Interviewer: What is the starting design, and how does it sit? The target is the toxin component of a bacterial toxin-antitoxin system: MEFEFDSNKSAINKTKHGIDFIEAQKLWTDVNRIEISARTEDEARFLVIAKIADKHWSGVITYRNDKIRIISVRRSRNEEVKIYES

The binder is an antibody Fv, numbered sequentially along each chain: VH: QVQLVQSGGEVKKPGASVKVSCKASGYRIRIHEMSWVRQAPGQGLEWMGWIHPFFGEIKYAQKVQGRVSMTIDTHTSTANMELRSLRSDDTAVYYCAKAEAFRVGGGAYITIGVWGQGTTVTVSS VL: DVVMTQSPLSLPVTLGQPASISCRSSQSLVDSQGNNALSWFQQRPGQSPRRLIYKASNRSSGVPDRFSGSGSGTDFTLKISRVEAEDVGVYYCMQNLRARYTFGGGTKVEIK

In silico complex, binder last:
Amino acid sequence: MEFEFDSNKSAINKTKHGIDFIEAQKLWTDVNRIEISARTEDEARFLVIAKIADKHWSGVITYRNDKIRIISVRRSRNEEVKIYES
Amino acid sequence: QVQLVQSGGEVKKPGASVKVSCKASGYRIRIHEMSWVRQAPGQGLEWMGWIHPFFGEIKYAQKVQGRVSMTIDTHTSTANMELRSLRSDDTAVYYCAKAEAFRVGGGAYITIGVWGQGTTVTVSS
Amino acid sequence: DVVMTQSPLSLPVTLGQPASISCRSSQSLVDSQGNNALSWFQQRPGQSPRRLIYKASNRSSGVPDRFSGSGSGTDFTLKISRVEAEDVGVYYCMQNLRARYTFGGGTKVEIK
Repeated sequence: MEFEFDSNKSAINKTKHGIDFIEAQKLWTDVNRIEISARTEDEARFLVIAKIADKHWSGVITYRNDKIRIISVRRSRNEEVKIYES
Repeated sequence: QVQLVQSGGEVKKPGASVKVSCKASGYRIRIHEMSWVRQAPGQGLEWMGWIHPFFGEIKYAQKVQGRVSMTIDTHTSTANMELRSLRSDDTAVYYCAKAEAFRVGGGAYITIGVWGQGTTVTVSS
Repeated sequence: DVVMTQSPLSLPVTLGQPASISCRSSQSLVDSQGNNALSWFQQRPGQSPRRLIYKASNRSSGVPDRFSGSGSGTDFTLKISRVEAEDVGVYYCMQNLRARYTFGGGTKVEIK
């Protein structure tokens, strides 16, 4: 499993949401993670809902060149937690 | 395994409404797009619309815009399609079909995957 | 909406012979990733459709290798290398590039 991301966006994400895209890779260690596909104008994207140490996180990703491209990560919203726990 | 089981056939008069149900199993209905497709007797497939229940996004075909409503009941894992103000040319088999996402060739791709068995709706005076 | 045009409308074939079905779109189906947003479906008599091909050329799981898809942009082809009795039915192409999906008119394959 290989990842890619913009290092500047990763640093901004850490400041804004308390997690960078290196730490966010731990979302893929959660075997119970949920992927929800979404339509966009230019490519398919996924919302990944998973836990790290009992906290729920939601990441926006796409797949490029057989890699997971992390676009943003934030704490999960209540509806996203409900999907994960249901 | 993913299965879509639809409600039974119906006979309706012009001007009435019909609701076709599609019960999903083998996946969480809320996290995938569901399309509805119909087929008039002896005719081809006609896409009617899709709904993505998680994002709340809906797109209808122009021909049925204003007469159709698509909903998802997550408690019963059931997709519903209602077609109002029925006309004789709405006589068709109505299918639900689940989206499938693929991660091939370095990207993601979404298209229709599994289909229900179809529900015959006959509109006659 | 994108118009999908199939030819021929009817295709009688002899068992064991090849069959070829054409699908043309009114605009390019290449997405931002370079993928062709074109699927092929088979509908056997009395059955629901099933997907044979996605992304113009990728076979769905469980589809025999006698089925192949090709083409790019606006011109696409479904080929059956050697037609079998179970291949009787109607074949549809579908574009899924735009939000409103559209199907081709269908091609009926019959054994003569």

Designer: Its heavy-chain loops lie along the target's Glu35 to Ala38 strand and reach Phe46, Tyr63 and the helix bearing Ile83. Both chains meet the target's Arg39. All structures and binding changes here are computed, not measured.

Interviewer: The first trial swaps heavy-chain Arg30→Ile and Ala101→Pro, which touch the target's Ile83 and Phe46 respectively. Is this variant a stronger binder?

Designer: Yes, predicted stronger, so it becomes the reference for comparison. Those contacts persist, and heavy-chain Ile31 and His32 gain hydrogen bonds to the target's Ser37. Isoleucine may suit its greasy neighbour and proline may stiffen the loop, but their effects can't be separated.

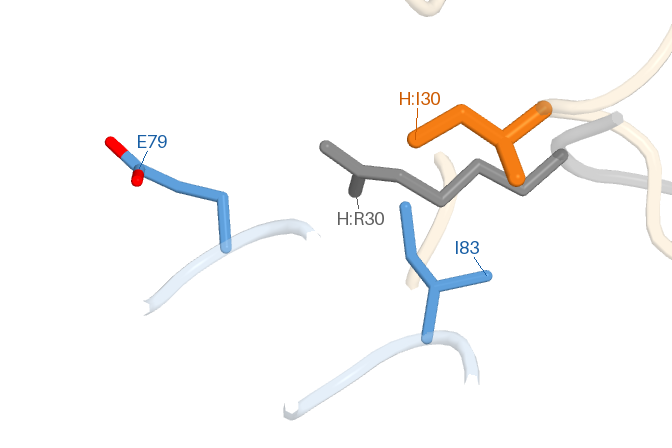
Heavy-chain Arg30→Ile by the target's Glu79 and Ile83, with the old side chain gray, the new one orange and target residues blue. The close-ups each come from a single predicted structure, whose polar contacts are dashed; some don't hold up in repeat predictions, and the text doesn't count them.

Interviewer: Heavy-chain Gly107 grazes the target's Tyr63, Arg64 and Asn65. After Gly107→Leu, is binding more or less avid?

Designer: Less avid, by prediction, so the reference stays. Leucine still only grazes them. The contacts don't explain the loss, though the loop may need glycine's flexibility.

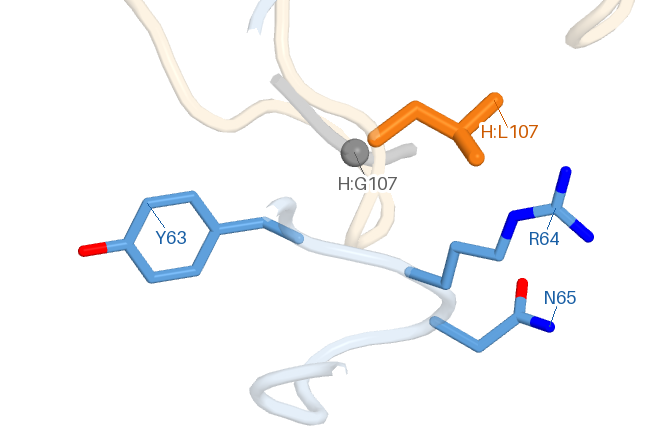
Heavy-chain Gly107→Leu near the target's Tyr63, Arg64 and Asn65.

Interviewer: Light-chain Tyr101 hydrogen-bonds to the target's Arg39. Does the design bind better with Tyr101→Trp?

Designer: No, it is modelled as worse, and tyrosine stays. Tryptophan rests against Arg39 without that bond, probably for want of the hydroxyl. Heavy-chain Ala108 also loses its hold on the target's Tyr63.

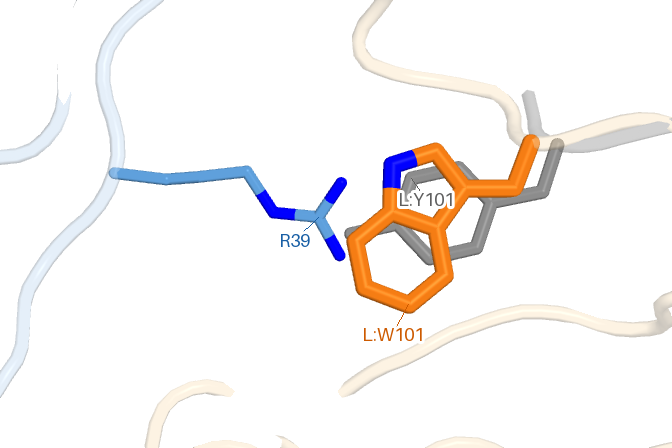
Light-chain Tyr101→Trp beside the target's Arg39.

Interviewer: Light-chain Ala99 has no lasting target contact. Does Ala99→Ser make a stronger binder?

Designer: Yes, stronger in the prediction, and it is kept. Serine brushes the target's Arg39 and Glu41, while heavy-chain Ile110 settles against Ser37 and Ala38. A small polar group plausibly suits these charged surroundings.

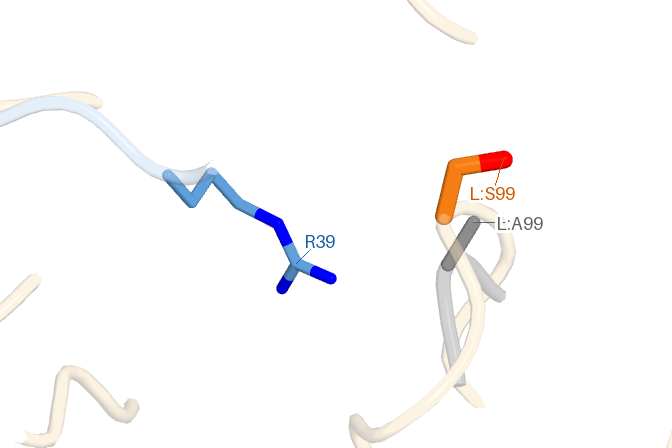
Light-chain Ala99→Ser near the target's Arg39.

Interviewer: Next come heavy-chain Phe54→Met and Val104→Asn, with light-chain Arg98→Asn. Phe54 nestles among the target's Ile36, Leu47, Glu80 and Ile83; the others skim Asp66 and Glu41 respectively. More avid or less?

Designer: Less, the prediction suggests, so none is kept. Methionine misses Leu47, and Asn104 has no stable contact. A ring may fill that hydrophobic patch better, though any of the swaps could be responsible.

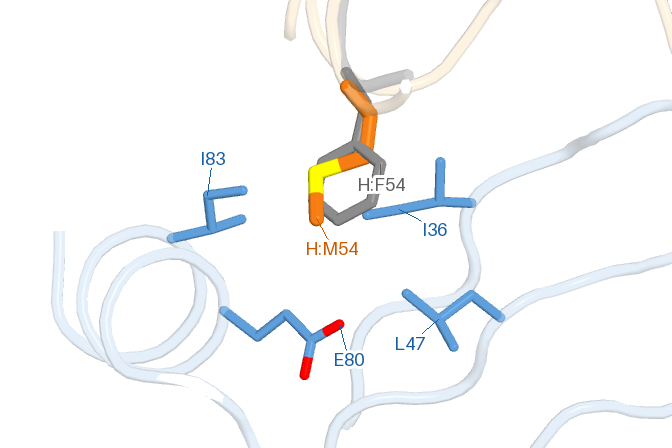
Heavy-chain Phe54→Met among the target's Ile36, Leu47, Glu80 and Ile83.

Interviewer: Light-chain Gln33 lightly touches the target's Glu43, Ala44 and Thr62 to Arg64. Is binding better with Gln33→Asp?

Designer: No, it is predicted to be far worse, and glutamine stays. Aspartate forms a salt bridge with Arg64, but heavy-chain Ile31 loses its hydrogen bonding to the target's Ser37. A negative charge near Glu43 may also cost more than the bridge repays.

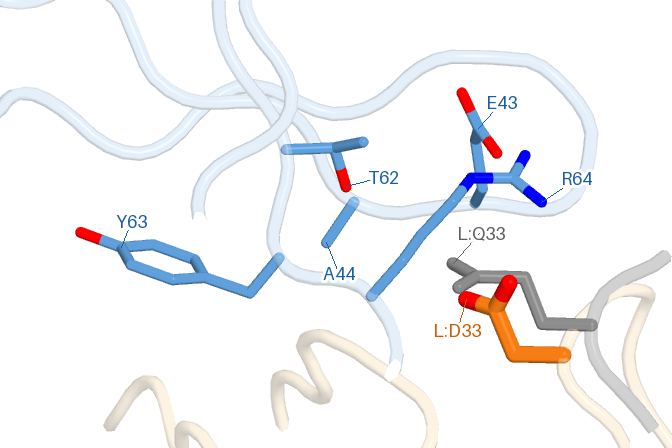
Light-chain Gln33→Asp near the target's Glu43, Ala44 and Arg64.

Interviewer: Heavy-chain Ile31 leans on the target's Ile36, and its backbone bonds to Ser37. Is the Ile31→Leu variant stronger?

Designer: Yes, computed to be stronger, making it the new reference. The contacts are unchanged and don't explain the gain; leucine's shape may simply fit more comfortably.

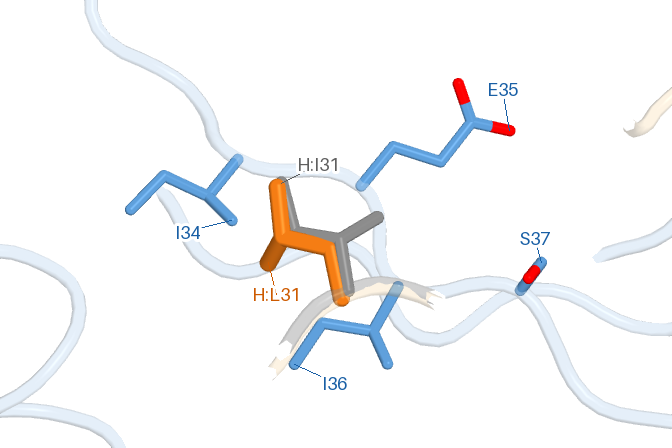
Heavy-chain Ile31→Leu along the target's Ile34 to Ser37.

Interviewer: Heavy-chain Ala108 sits against the target's Phe46 and Tyr63, pairing backbones with Tyr63. What does Ala108→Pro do to avidity?

Designer: It is expected to fall sharply, so alanine stays. The packing survives, but the backbone bond goes, as does heavy-chain Gly106's with the target's Asn65. Proline lacks an amide hydrogen and restricts the backbone, which probably disrupts the pairing.

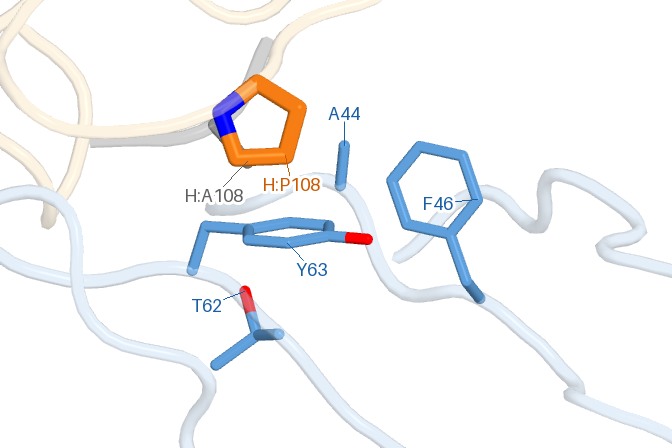
Heavy-chain Ala108→Pro by the target's Phe46 and Tyr63.

Interviewer: Light-chain Asn96 and Leu97 offer backbone hydrogen bonds to the target's Arg39. Do Asn96→Tyr and Leu97→Tyr together bind better?

Designer: No, worse in the model, and both are dropped. Neither tyrosine bonds to Arg39, and Tyr97 merely brushes the target's Glu41. The bulky rings may shift the loop's backbone out of reach.

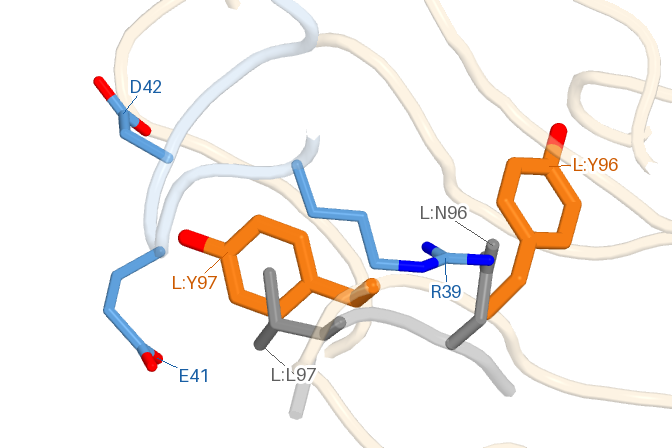
Light-chain Asn96→Tyr and Leu97→Tyr near the target's Arg39, Glu41 and Asp42.

Interviewer: Now heavy-chain Phe54→Leu, Pro101→Leu and Ile110→Phe. Phe54 covers the target's Ile36 patch, Pro101 meets Phe46, and Ile110 spans Ser37 to Arg39 and Ala44. A stronger binder?

Designer: No, a much weaker one by prediction, so the reference holds. Leu54 misses Glu80, and Phe110 lacks isoleucine's backbone bond to Arg39. Leu101 reaches Ser37, but heavy-chain Leu31 and His32 stop bonding there. Crowding is plausible, though no single swap can be blamed.

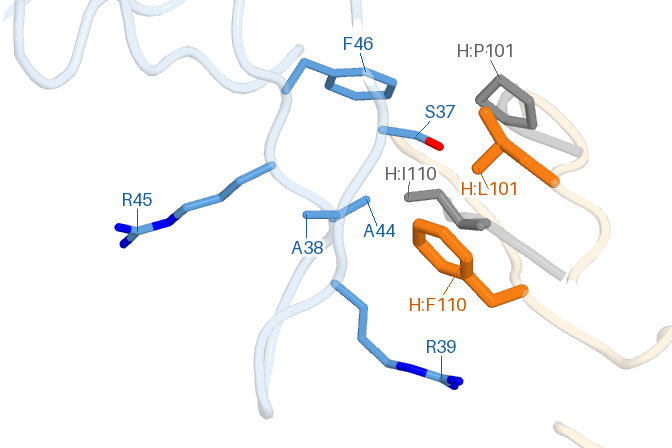
Heavy-chain Ile110→Phe and Pro101→Leu by the target's Ser37 to Arg39, Ala44 and Phe46.

Interviewer: What about heavy-chain Phe54→Tyr with Ala99→Glu? Phe54 touches the target's Ile36, Leu47, Glu80 and Ile83, while Ala99 makes no regular contact. More avid or less?

Designer: More avid, the model suggests, and both enter the reference. Tyrosine keeps those neighbours, adds Glu79 and hydrogen-bonds to Glu80. Glu99 has no settled contact. A ring with a polar tip seems suited to this acid-rimmed patch, but the swaps aren't tested apart.

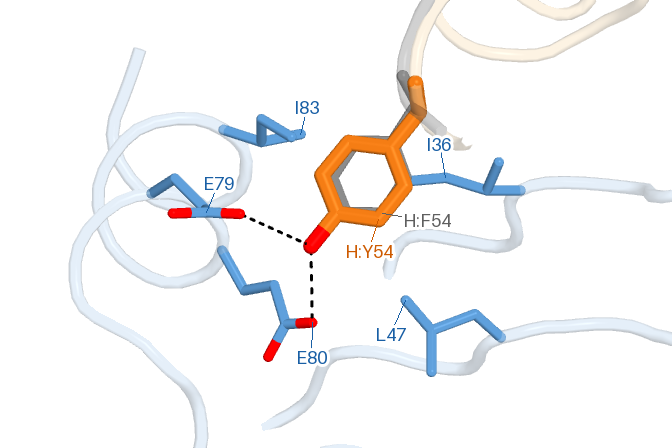
Heavy-chain Phe54→Tyr among the target's Ile36, Leu47, Glu79, Glu80 and Ile83.

Interviewer: Heavy-chain Ile110 lies against the target's Ser37, Ala38, Arg39 and Ala44. Is binding better with Ile110→Met?

Designer: No, predicted worse, so isoleucine remains. Methionine loses Ala38, as does heavy-chain Glu33. A compact, branched side chain probably fills this spot better than a long, flexible one.

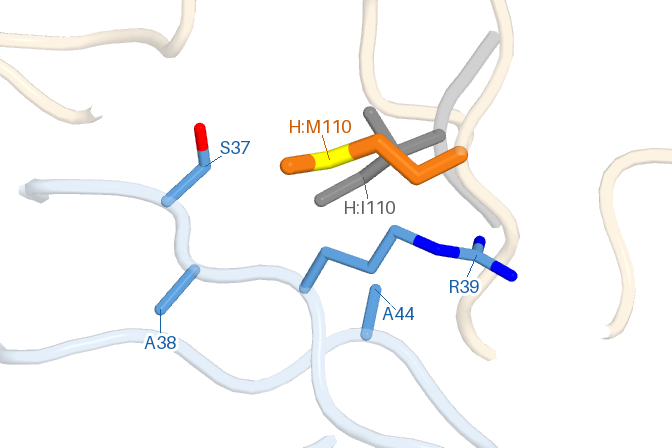
Heavy-chain Ile110→Met by the target's Ser37 to Arg39 and Ala44.

Interviewer: Take heavy-chain Arg28→Ser, Pro101→Arg and Gly105→Leu. Arg28 bonds to the target's Ile83 and Ser86, Pro101 touches Ser37 and Phe46, and Gly105's backbone bonds to Asp66. Is this variant stronger?

Designer: No, it is computed as far weaker and set aside. No reliable binding arrangement emerges, so new contacts can't be read. Losing arginine's reach, burying a charge or constraining the loop could each contribute.

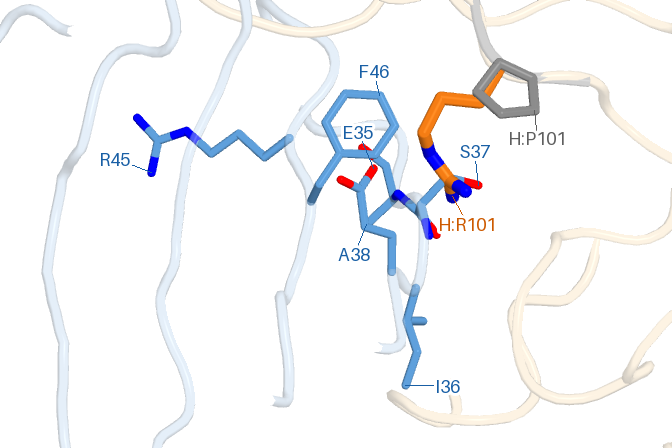
Heavy-chain Pro101→Arg, laid onto the earlier design's pose, near the target's Ser37 and Phe46.

Interviewer: Next are heavy-chain Glu57→Lys, Phe102→Leu and Ile112→Met. Glu57 skims the target's Arg39; the others have no consistent contact. Does avidity rise or fall?

Designer: It is predicted to rise, and all three join the reference. None holds the target directly, but heavy-chain Glu99 now forms a salt bridge with Arg39, while heavy-chain Arg103 loses its bridge to Glu35. The benefit looks indirect, perhaps through repositioned loops, and can't be assigned to one swap.

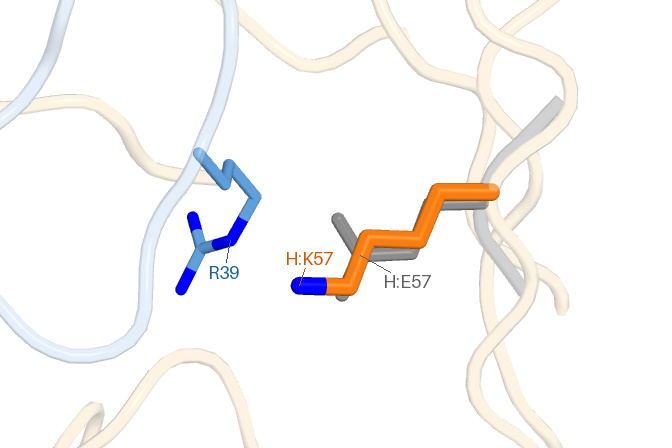
Heavy-chain Glu57→Lys near the target's Arg39.

Interviewer: Consider heavy-chain Ile110→Thr with light-chain Asn96→Arg and Ser99→Glu. All three old residues contact the target's Arg39, Asn96 through a hydrogen bond. Better binding?

Designer: No, far worse in the prediction, so the reference stands. Thr110 loses its hold, Glu99 on the light chain only grazes Arg39, and Arg96 puts positive charge beside it. Repulsion and lost packing probably both matter.

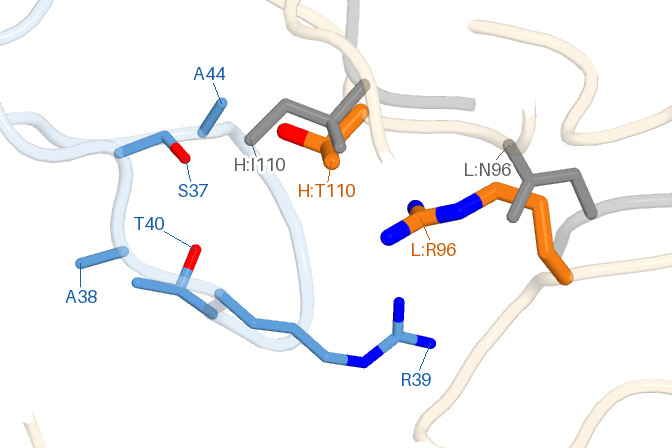
Heavy-chain Ile110→Thr and light-chain Asn96→Arg around the target's Ser37 to Thr40 and Ala44.

Interviewer: Heavy-chain Glu33 touches the target's Ala38 and bonds to Arg39's backbone; heavy-chain Pro101 touches Ser37 and Phe46. Do Glu33→Gln and Pro101→Ala give a stronger binder?

Designer: No, the modelled binding is much weaker, and neither is kept. Glutamine retains the bond but loses Ala38, alanine loses Ser37, and heavy-chain Glu99's salt bridge disappears. Less negative charge near Arg39, a looser loop, or both could explain it.

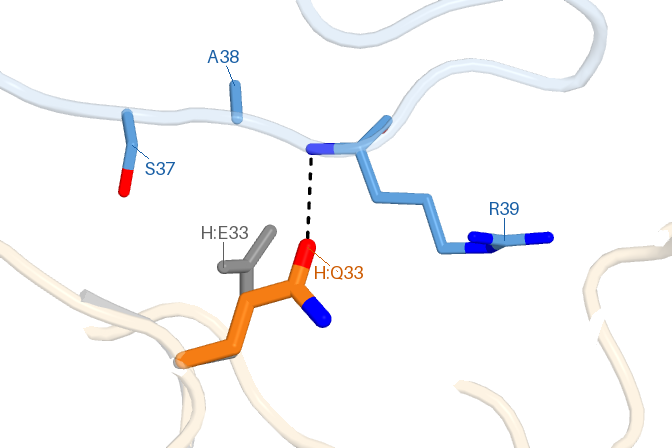
Heavy-chain Glu33→Gln by the target's Ser37, Ala38 and Arg39.

Interviewer: Heavy-chain Glu99 has that salt bridge with the target's Arg39. After Glu99→Asp, is binding more or less avid?

Designer: Much less, by prediction, so glutamate stays. The model finds no trustworthy pose. The charge is the same, so length probably matters: aspartate may bring its charge into the interface without reaching a partner.

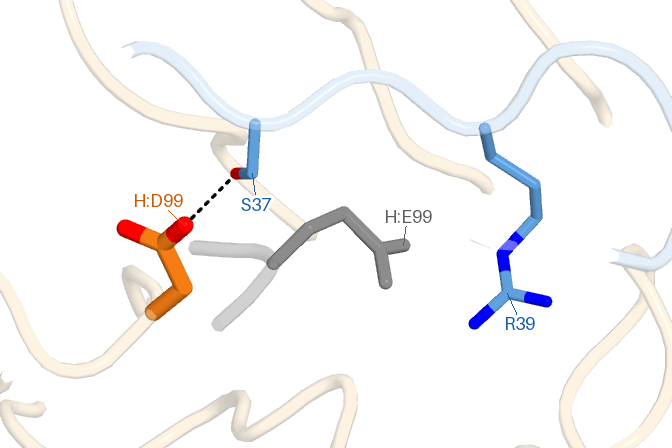
Heavy-chain Glu99→Asp near the target's Ser37 and Arg39.

Interviewer: Heavy-chain Gly106 pairs backbones with the target's Asn65 and Asp66, and light-chain Ser99 rests on Arg39. Is binding better with Gly106→Leu and Ser99→Asn?

Designer: No, it is expected to be far worse, and both are discarded. Asparagine adds a bond to the backbone of the target's Thr40, but leucine loses the backbone pairing. That turn may need glycine, though this trial doesn't isolate it.

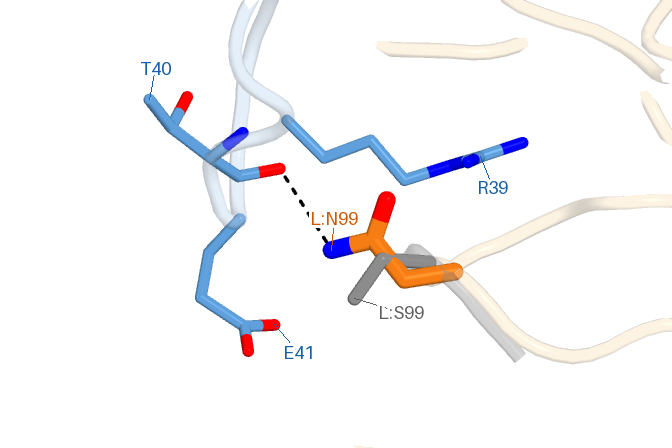
Light-chain Ser99→Asn near the target's Arg39, Thr40 and Glu41.

Interviewer: Which design comes out best overall?

Designer: The reference from the fourteenth trial, predicted to bind far better than the start, with a confidently modelled interface. It carries heavy-chain Arg30→Ile, Ile31→Leu, Phe54→Tyr, Glu57→Lys, Ala99→Glu, Ala101→Pro, Phe102→Leu and Ile112→Met, plus light-chain Ala99→Ser.

Its sequence is: VH: QVQLVQSGGEVKKPGASVKVSCKASGYRIILHEMSWVRQAPGQGLEWMGWIHPYFGKIKYAQKVQGRVSMTIDTHTSTANMELRSLRSDDTAVYYCAKEEPLRVGGGAYITMGVWGQGTTVTVSS VL: DVVMTQSPLSLPVTLGQPASISCRSSQSLVDSQGNNALSWFQQRPGQSPRRLIYKASNRSSGVPDRFSGSGSGTDFTLKISRVEAEDVGVYYCMQNLRSRYTFGGGTKVEIK

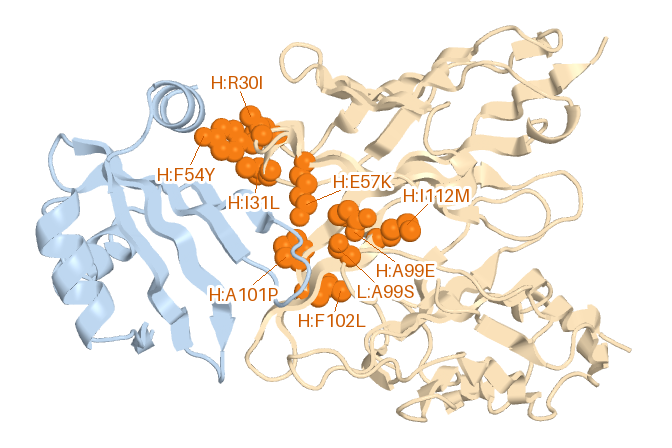
The whole final complex, with the target pale blue, the binder pale orange and side chains that differ from the start as orange spheres.

Interviewer: So what does this target want from a binder?

Designer: The predictions favor surrounding its Arg39 with acidic and hydrogen-bonding partners: heavy-chain Glu33 and full-length Glu99, and light-chain Asn96 and Tyr101, with a small polar Ser99 alongside. Branched heavy-chain Ile110 suits the neighbouring Ser37 and Ala38.

On the target's Ile36, Leu47 and Ile83, they favor hydrophobic cover from heavy-chain Ile30, Leu31 and Tyr54, whose polar tip can reach Glu80. Near its Phe46 and Tyr63 to Asp66, they favor compact heavy-chain Pro101 and Ala108, with glycines at 106 and 107. Preferences drawn from grouped swaps are less certain.

They disfavor positive charge against the target's Arg39, aspartate at heavy-chain 99 or light-chain 33, proline at heavy-chain 108, and bulky replacements that disturb backbone bonding to the target's Ser37, Arg39 or Asn65.